The starting design was a 117-residue nanobody (VHH) set against a helical face of the bAvd-like domain-containing protein from Candidatus Saccharibacteria bacterium CG10_big_fil_rev_8_21_14_0_10_47_8. Nothing was measured: all structures and outcomes here were computed predictions. Residues are numbered sequentially along each chain, not by an antibody scheme.

Target: MGANTCLWVGFRFWRVLGAVFVDKLIVFRKTYDYLFWLKPSVERFTKVHKYSLGIELQASAVRLLRLIIQANYAEIKTDLVAEAQVEHEVQRIFLRLAHDYKLLSPRQFAYASDKLDEIGRLLRGWHKQSLREQTETE

Starting design: EVQLVESGGGLVQPGGSLRLSCVGSGRLLFAPSMGWYRQAPGQEPEFLARIAFTDRIDYADSVKGRFTISRDLAKSTVYLQMDYLKPEDTAVYYCNAEFFFEPPDAWGQGTQVTVSS

This is the structural model for those sequences.
Amino acid sequence: MGANTCLWVGFRFWRVLGAVFVDKLIVFRKTYDYLFWLKPSVERFTKVHKYSLGIELQASAVRLLRLIIQANYAEIKTDLVAEAQVEHEVQRIFLRLAHDYKLLSPRQFAYASDKLDEIGRLLRGWHKQSLREQTETE
Amino acid sequence: EVQLVESGGGLVQPGGSLRLSCVGSGRLLFAPSMGWYRQAPGQEPEFLARIAFTDRIDYADSVKGRFTISRDLAKSTVYLQMDYLKPEDTAVYYCNAEFFFEPPDAWGQGTQVTVSS
């Protein structure tokens, strides 16, 4: 059984699974780097918010990354990319709430908003492309 | 299950250098972000450096310019090059793997670094 190929690769999972394409996907890299920034930022929230809004911020960003990975490997991507666009909007709403509660400095909020804008543009382009591909195969 | 093993610690004189290694093994579904921390007795753990799957790197201000994080994907290894070591760098050094998905972050057992004349 080749069931363990993913389990032992560690830093090499993208070479073993063909994940090289995911690694080259711009929206994947931008979303990963956003999450890389977000995790320590949420750790600095006050405890009341860290274990409520902080958890939601991280969970939403993780779901977004999972949807991007799933869409990359799906033959028909349209619904998964649309779901990613919804999750992206959820992330933006939670980020604004964190800003309204003063959990992020103005600089942090501006940085995160800029990264989410970029991710949003990439998702919109990907959704448009996926609709064209789906229509052409019907 | 992910396992991390640090090595490269030891005794070194002030001004010296050490290179720590952290070898990962076990069950890894996604490439994690890797980091280095240290803890002296009676103190809180201190963040030192972290490297993302995408090669983005963060350093703590206290070690920027003296410490360098790097990785070798072929060997599943992350390194911490430590230069111009000072007695206040004496601590147990830990590597960790940050997972954004369900398994908790993984931590190594630590390696002792002692800087004294």
């Amino acid at each position: 059984m080749g069931a363990n190929t993913c389990l032992w690769v560690g830093f090499r999972f993208w070479r073993v699974l063909g994940a090289v394409f995911v690694d080259k996907l711009i929206v994947f890299r931008k979303t990963y780097d956003y999450l890389f920034w977000l995790k320590p930022s949420v750790e600095r929230f006050t405890k009341v918010h860290k274990y409520s809004l902080g958890i939601e911020l991280q969970a939403s960003a993780v779901r977004l990354l999972r949807l991007i990975i799933q869409a990359n490997y799906a033959e028909i991507k349209t619904d998964l990319v649309a779901e990613a666009q919804v999750e992206h909007e959820v992330q933006r709403i939670f980020l604004r709430l964190a800003h309204d509660y003063k959990l992020l400095s103005p600089r942090q909020f501006a940085y995160a908003s800029d990264k989410l804008d970029e991710i949003g543009r990439l998702l919109r382009g990907w959704h448009k492309q996926s609709l064209r591909e789906q229509t052409e195969t019907e | 299950e992910v396992q991390l093993v640090e090595s490269g610690g030891g005794l070194v004189q002030p001004g010296g250098s050490l290179r720590l290694s952290c070898v990962g093994s076990g069950r890894l579904l996604f490439a994690p972000s890797m980091g280095w921390y240290r803890q002296a007795p009676g103190q809180e753990p201190e963040f030192l450096a972290r490297i993302a799957f995408t090669d983005r790197i963060d350093y703590a201000d206290s070690v920027k310019g003296r410490f360098t994080i790097s990785r070798d994907l072929a060997k599943s290894t992350v390194y911490l090059q430590m230069d111009y070591l000072k007695p206040e760098d004496t601590a147990v050094y830990y590597c960790n793997a940050e997972f954004f998905f369900e398994p908790p972050d993984a931590w190594g057992q630590g390696t002792q670094v002692t800087v004294s004349s």

All three CDRs reached the target. The binder's Ala31, Ser33, Arg50, Ala52, Phe53, Thr54 and Arg56 gathered around the target's Tyr32 and Phe36, mixing packing with hydrogen bonds. In CDR3, Phe100 lay on the target's Tyr32, Leu35 and Lys39, Phe101 rested on its Val62 and Arg66, and Asp105 paired with its Lys39. This was the first working design.

F53Y probably made no difference to binding. In CDR2, Phe53 had packed against the target's Asp23, Phe28 and Tyr32. Tyrosine added hydrogen bonds to Asp23 and, through its backbone, to Tyr32, but the pose shifted and the Phe28 contact disappeared. Gain and loss may have cancelled, and the working design stayed as it was.

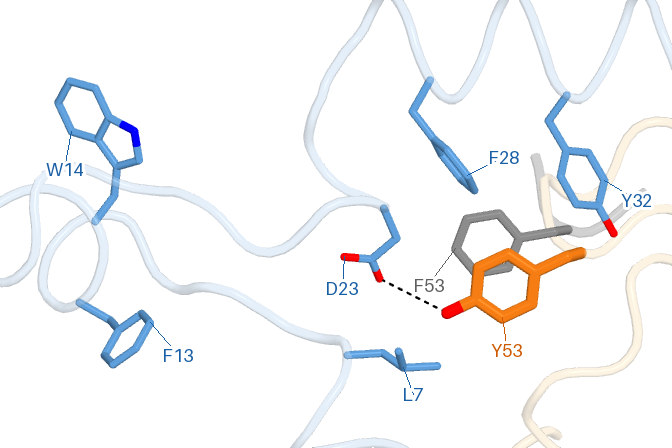
F53Y near the target's Asp23, Phe28 and Tyr32, with the old side chain gray, the new one orange and target residues blue. In every panel, a dashed line is a polar contact in that particular model; the description keeps to bonds found in a majority of the models.

Predicted affinity for the L29I mutant went down. Leu29, in CDR1, had only grazed the target's Leu7, and the mutant could not be placed reliably. So faint a contact did not explain the loss, though isoleucine's branch next to the backbone may have disturbed the loop.

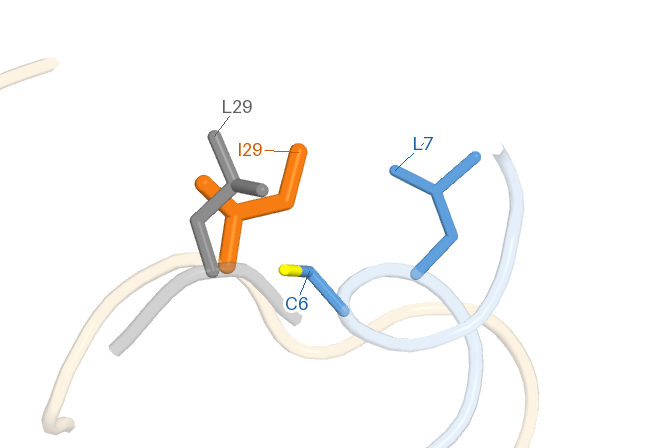
L29I overlaid on the earlier pose, beside the target's Cys6 and Leu7.

F100P greatly weakened predicted affinity for the target. The ring of Phe100 had covered the target's Tyr32, Leu35 and Lys39, whereas the mutant found no dependable pose. Proline offers far less surface and restricts the backbone, so it probably cost CDR3 both packing and shape.

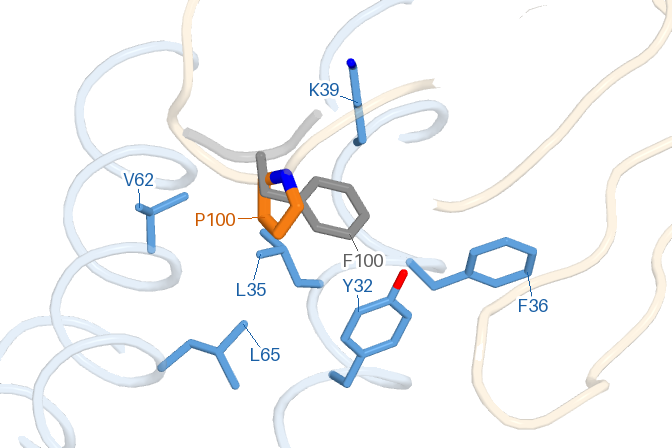
F100P overlaid on the earlier pose, with the target's Tyr32, Leu35 and Lys39.

R56E sharply weakened modelled binding. In CDR2, Arg56 had lain along the target's Asp33 and Phe36 and hydrogen-bonded to its Tyr111. With glutamate, the complex became uncertain. A shorter, negative side chain would likely be repelled by Asp33 and struggle to reach Tyr111.

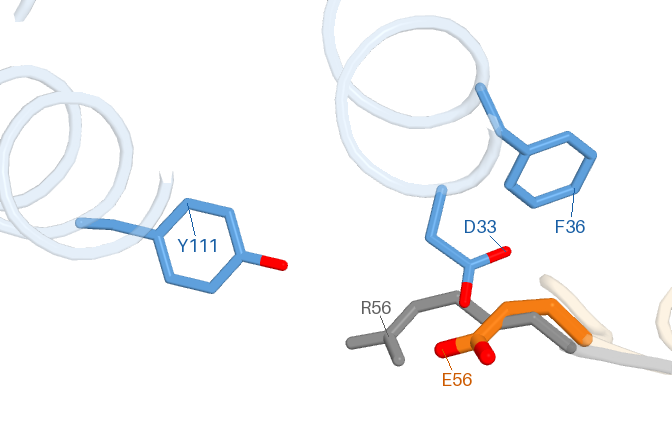
R56E with the target's Asp33, Phe36 and Tyr111.

According to the prediction, the D105G mutant bound far worse than the working design. Asp105 had tied CDR3 to the target's Lys39 through a salt bridge, and no convincing arrangement emerged without it. Glycine removed the charge and may also have loosened the loop.

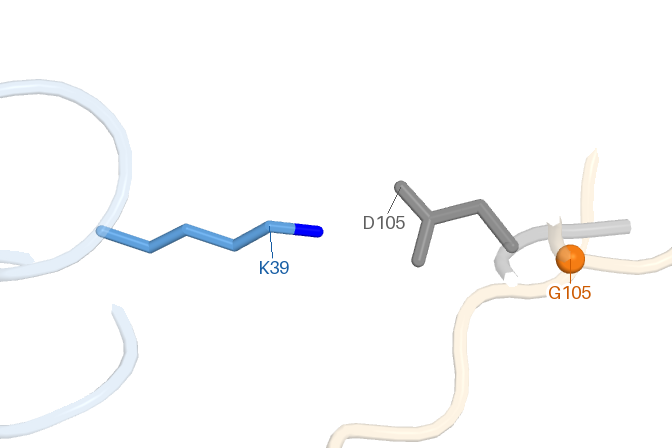
D105G opposite the target's Lys39.

Against the target, F30R made for a much worse predicted binder. Phe30, in CDR1, had rested on the target's Ile69, and the mutant's placement was unreliable. Putting a charged group where an aromatic ring had met a hydrophobic side chain was the likely problem.

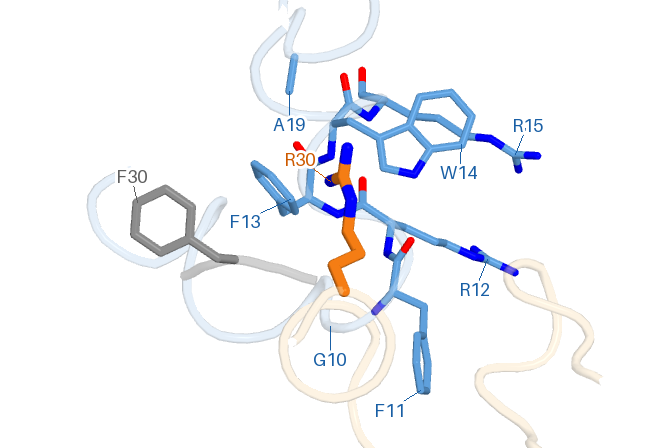
F30R overlaid on the earlier pose, near the target's Phe11, Arg12, Trp14 and Arg15.

S33I probably impaired binding. In CDR1, Ser33 had hydrogen-bonded to the target's Tyr32 through both backbone and side chain while touching its Phe36. The mutant had no well-defined pose. Isoleucine lacks the hydroxyl and may have been too bulky beside those two rings.

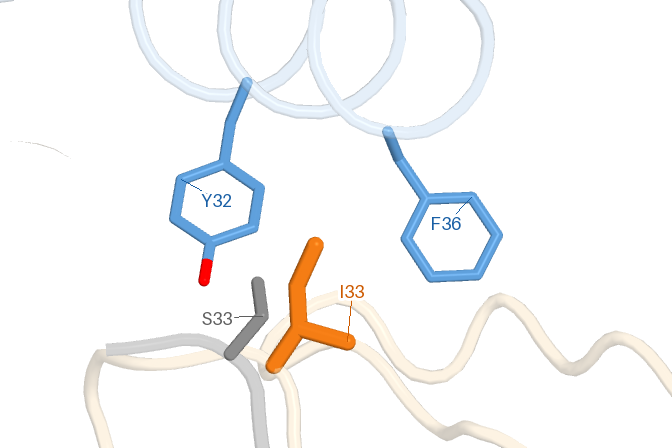
S33I with the target's Tyr32 and Phe36.

Predicted affinity for the F100Y mutant fell steeply. Only a hydroxyl was added to the binder ring that had packed on the target's Tyr32, Leu35 and Lys39, yet no trustworthy complex resulted. Together with the proline result, this suggested a snug nonpolar site, with little room for a polar tip.

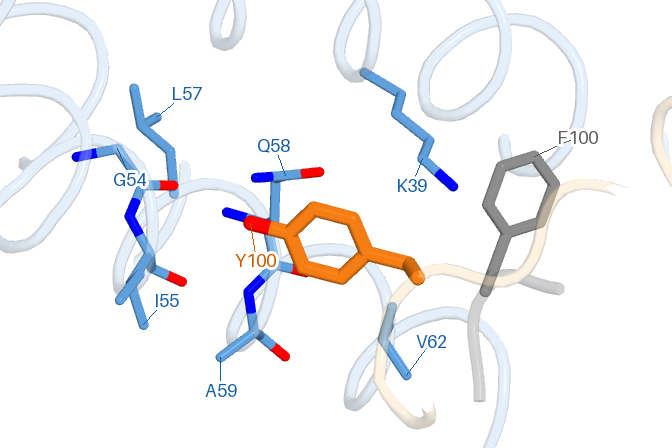
F100Y overlaid on the earlier pose, near the target's Lys39, Gln58 and Val62.

M34F greatly improved predicted affinity for the target. Neither Met34 nor Phe34, at the end of CDR1, touched the target consistently, so direct contacts did not explain the gain. This position usually points into a nanobody's core, where a larger ring might have repositioned or steadied the loops. The mutant became the working design, and subsequent mutations were made on it.

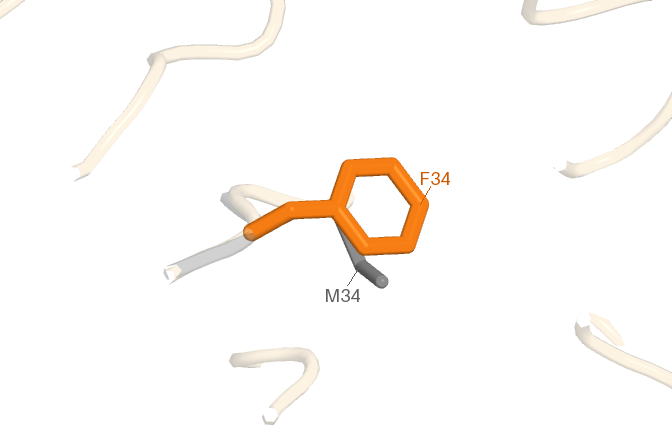
M34F with the old binder overlaid on the new pose and no target residue near enough to draw.

F53W severely weakened modelled binding. In the new working design, Phe53 sat among the target's Trp14, Phe28 and Tyr32. Tryptophan left the pose unresolved, perhaps because its double ring was too wide for a space that had accommodated both phenylalanine and tyrosine.

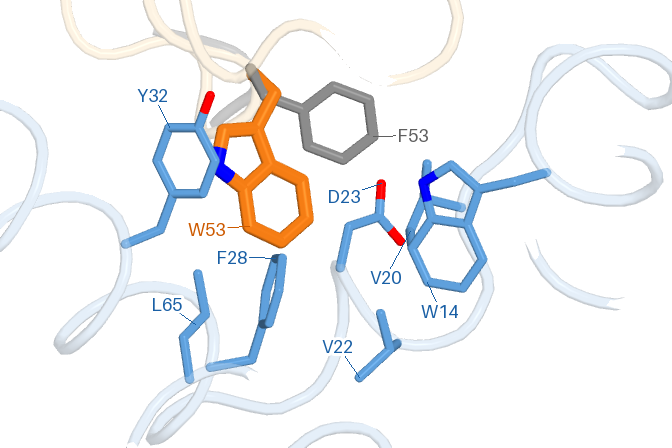
F53W overlaid on the earlier pose, among the target's Trp14, Asp23, Phe28 and Tyr32.

According to the prediction, the L28Y mutant bound much worse than the working design. Leu28, in CDR1, had met the target's Leu7 and Gly10 at the start but had no lasting contact after M34F. The tyrosine mutant could not be docked with confidence. No lost contact accounted for this, and an effect on loop shape was only a possibility.

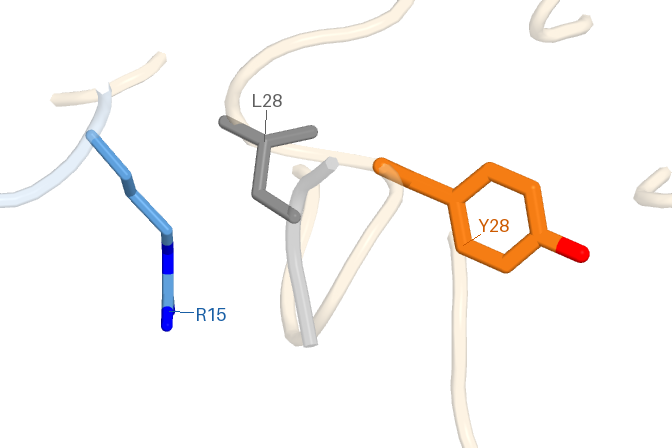
L28Y overlaid on the earlier pose, beside the target's Arg15.

Against the target, A52M made for a far poorer predicted binder. The methyl group of Ala52, in CDR2, had been tucked against the target's Tyr32 and Phe36. Methionine yielded no reliable pose, suggesting that even a flexible hydrophobic chain could not find room there.

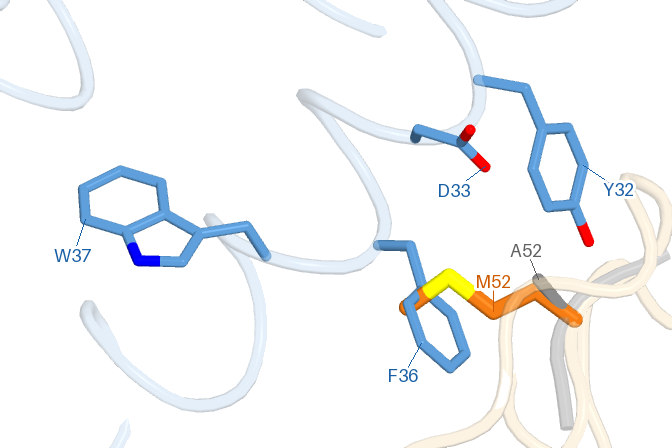
A52M overlaid on the earlier pose, with the target's Tyr32, Asp33, Phe36 and Trp37.

A52I probably impaired binding severely. Alanine's close fit to the target's Tyr32 and Phe36 again gave way to an uncertain complex. Isoleucine is shorter than methionine but bulky near the backbone, so it may likewise have held CDR2 away from the helix.

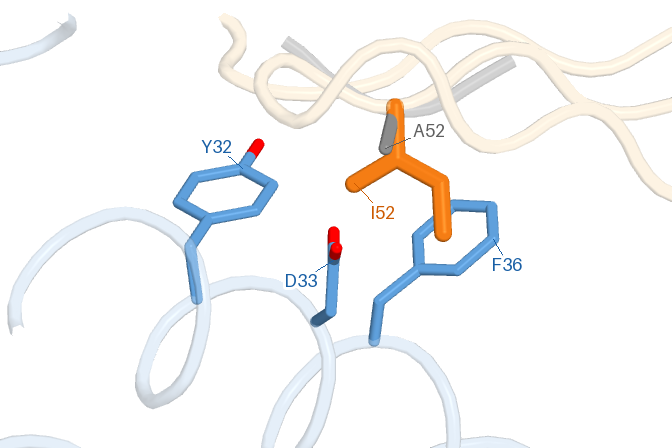
A52I overlaid on the earlier pose, with the target's Tyr32, Asp33 and Phe36.

Predicted affinity for the F100M mutant went down. Met100 kept the ring's contacts with the target's Tyr32, Leu35 and Lys39 and also reached its Phe36, but the salt bridge from the binder's Asp105 to Lys39 was lost. Touching another residue did not compensate. Phenylalanine's rigid, nonpolar shape may have helped hold CDR3 and the lysine in register.

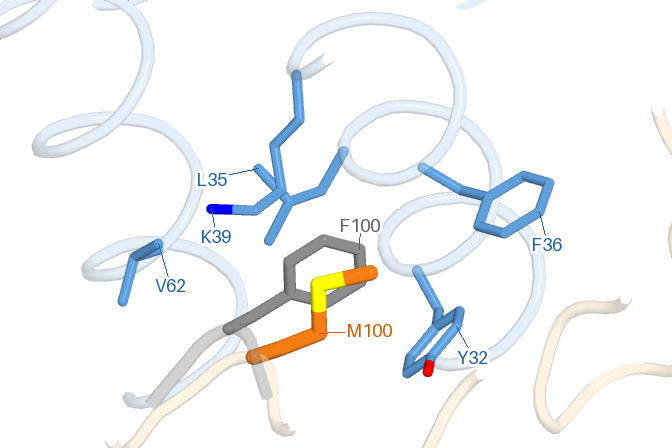
F100M with the target's Tyr32, Leu35, Phe36 and Lys39.

A52W greatly weakened predicted affinity for the target. The largest side chain replaced the binder's small contact with the target's Tyr32 and Phe36, and no credible pose remained. Flexible, branched and aromatic replacements had all fared badly, pointing to size as the constraint.

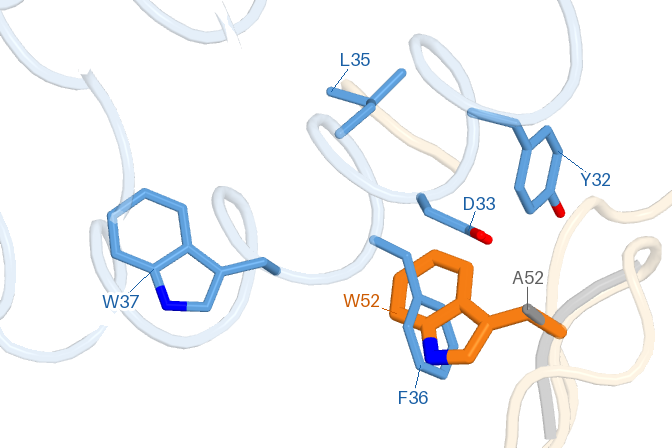
A52W overlaid on the earlier pose, near the target's Tyr32, Phe36 and Trp37.

I51F weakened modelled binding by a wide margin. Ile51, in CDR2, had merely brushed the target's Phe36, and the mutant's position on the target was uncertain. That contact explained little. Because this side chain normally faces inward, a ring may have distorted the segment between the binder's Arg50 and Ala52.

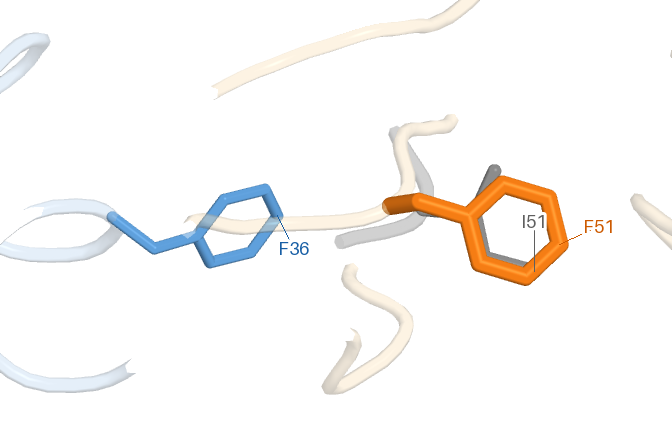
I51F overlaid on the earlier pose, beside the target's Phe36.

According to the prediction, F53Y, now made alongside M34F, bound better than the working design. Phe53 had packed on the target's Trp14, Phe28 and Tyr32. Tyr53 kept the latter two and exchanged Trp14 for packing and a hydrogen bond with Asp23, while the binder's Phe30 gained contact with the target's Val22. Unlike in the starting background, the hydroxyl found its partner without sacrificing Phe28, which may explain the different outcome. The mutation was kept.

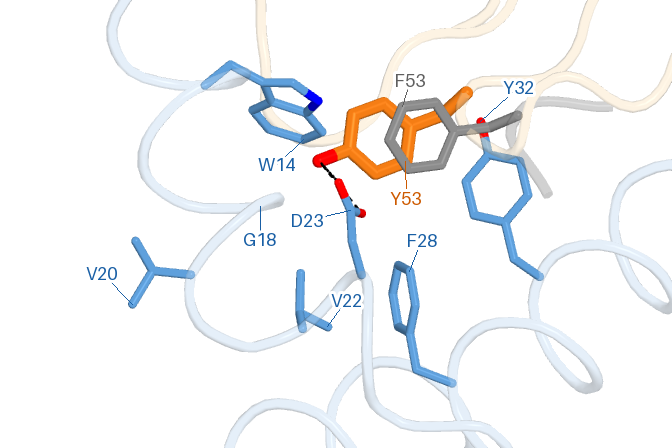
F53Y among the target's Trp14, Val22, Asp23, Phe28 and Tyr32.

The best design overall was M34F+F53Y. It was predicted to bind far better than the start, although confidence in its modelled interface was only moderate.

Final design: EVQLVESGGGLVQPGGSLRLSCVGSGRLLFAPSFGWYRQAPGQEPEFLARIAYTDRIDYADSVKGRFTISRDLAKSTVYLQMDYLKPEDTAVYYCNAEFFFEPPDAWGQGTQVTVSS

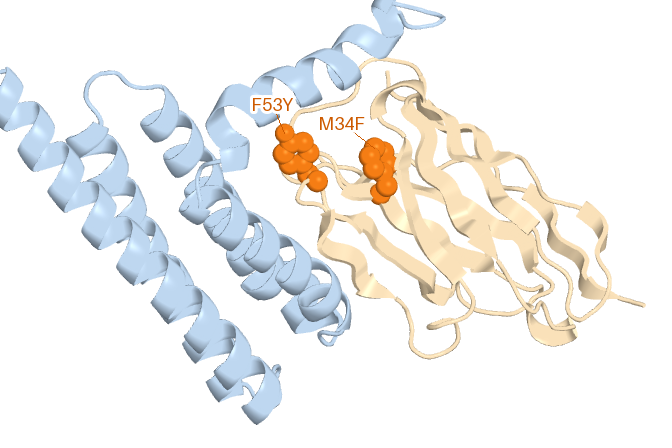
The whole final complex, with the target pale blue, the binder pale orange and the side chains of M34F+F53Y as orange spheres.

The predictions favored a binder fitted closely around the target's Tyr32 and Phe36. That meant a small hydrogen-bonding serine at binder position 33, a compact alanine at 52 and phenylalanine at 100, where proline, tyrosine and methionine all did worse. Position 53 suited a single aromatic ring, with a hydroxyl for the target's Asp23 helping once Phe34 was present. The binder's Phe30 supplied nonpolar packing on the target's Trp14, Val22 and Ile69. The favored charges complemented the target: Arg56 beside its Asp33, and Asp105 opposite its Lys39. The binder's Arg50, Thr54 and Phe101 also carried contacts but were never varied.

The changes to avoid, by these predictions, were added bulk at binder positions 33 and 52, tryptophan at 53, arginine at 30, and reversing the charge at 56 or removing it at 105. Positions with little or no target contact also needed care: the mutations at 28, 29 and 51 all lowered predicted binding, while phenylalanine at 34 was strongly favored.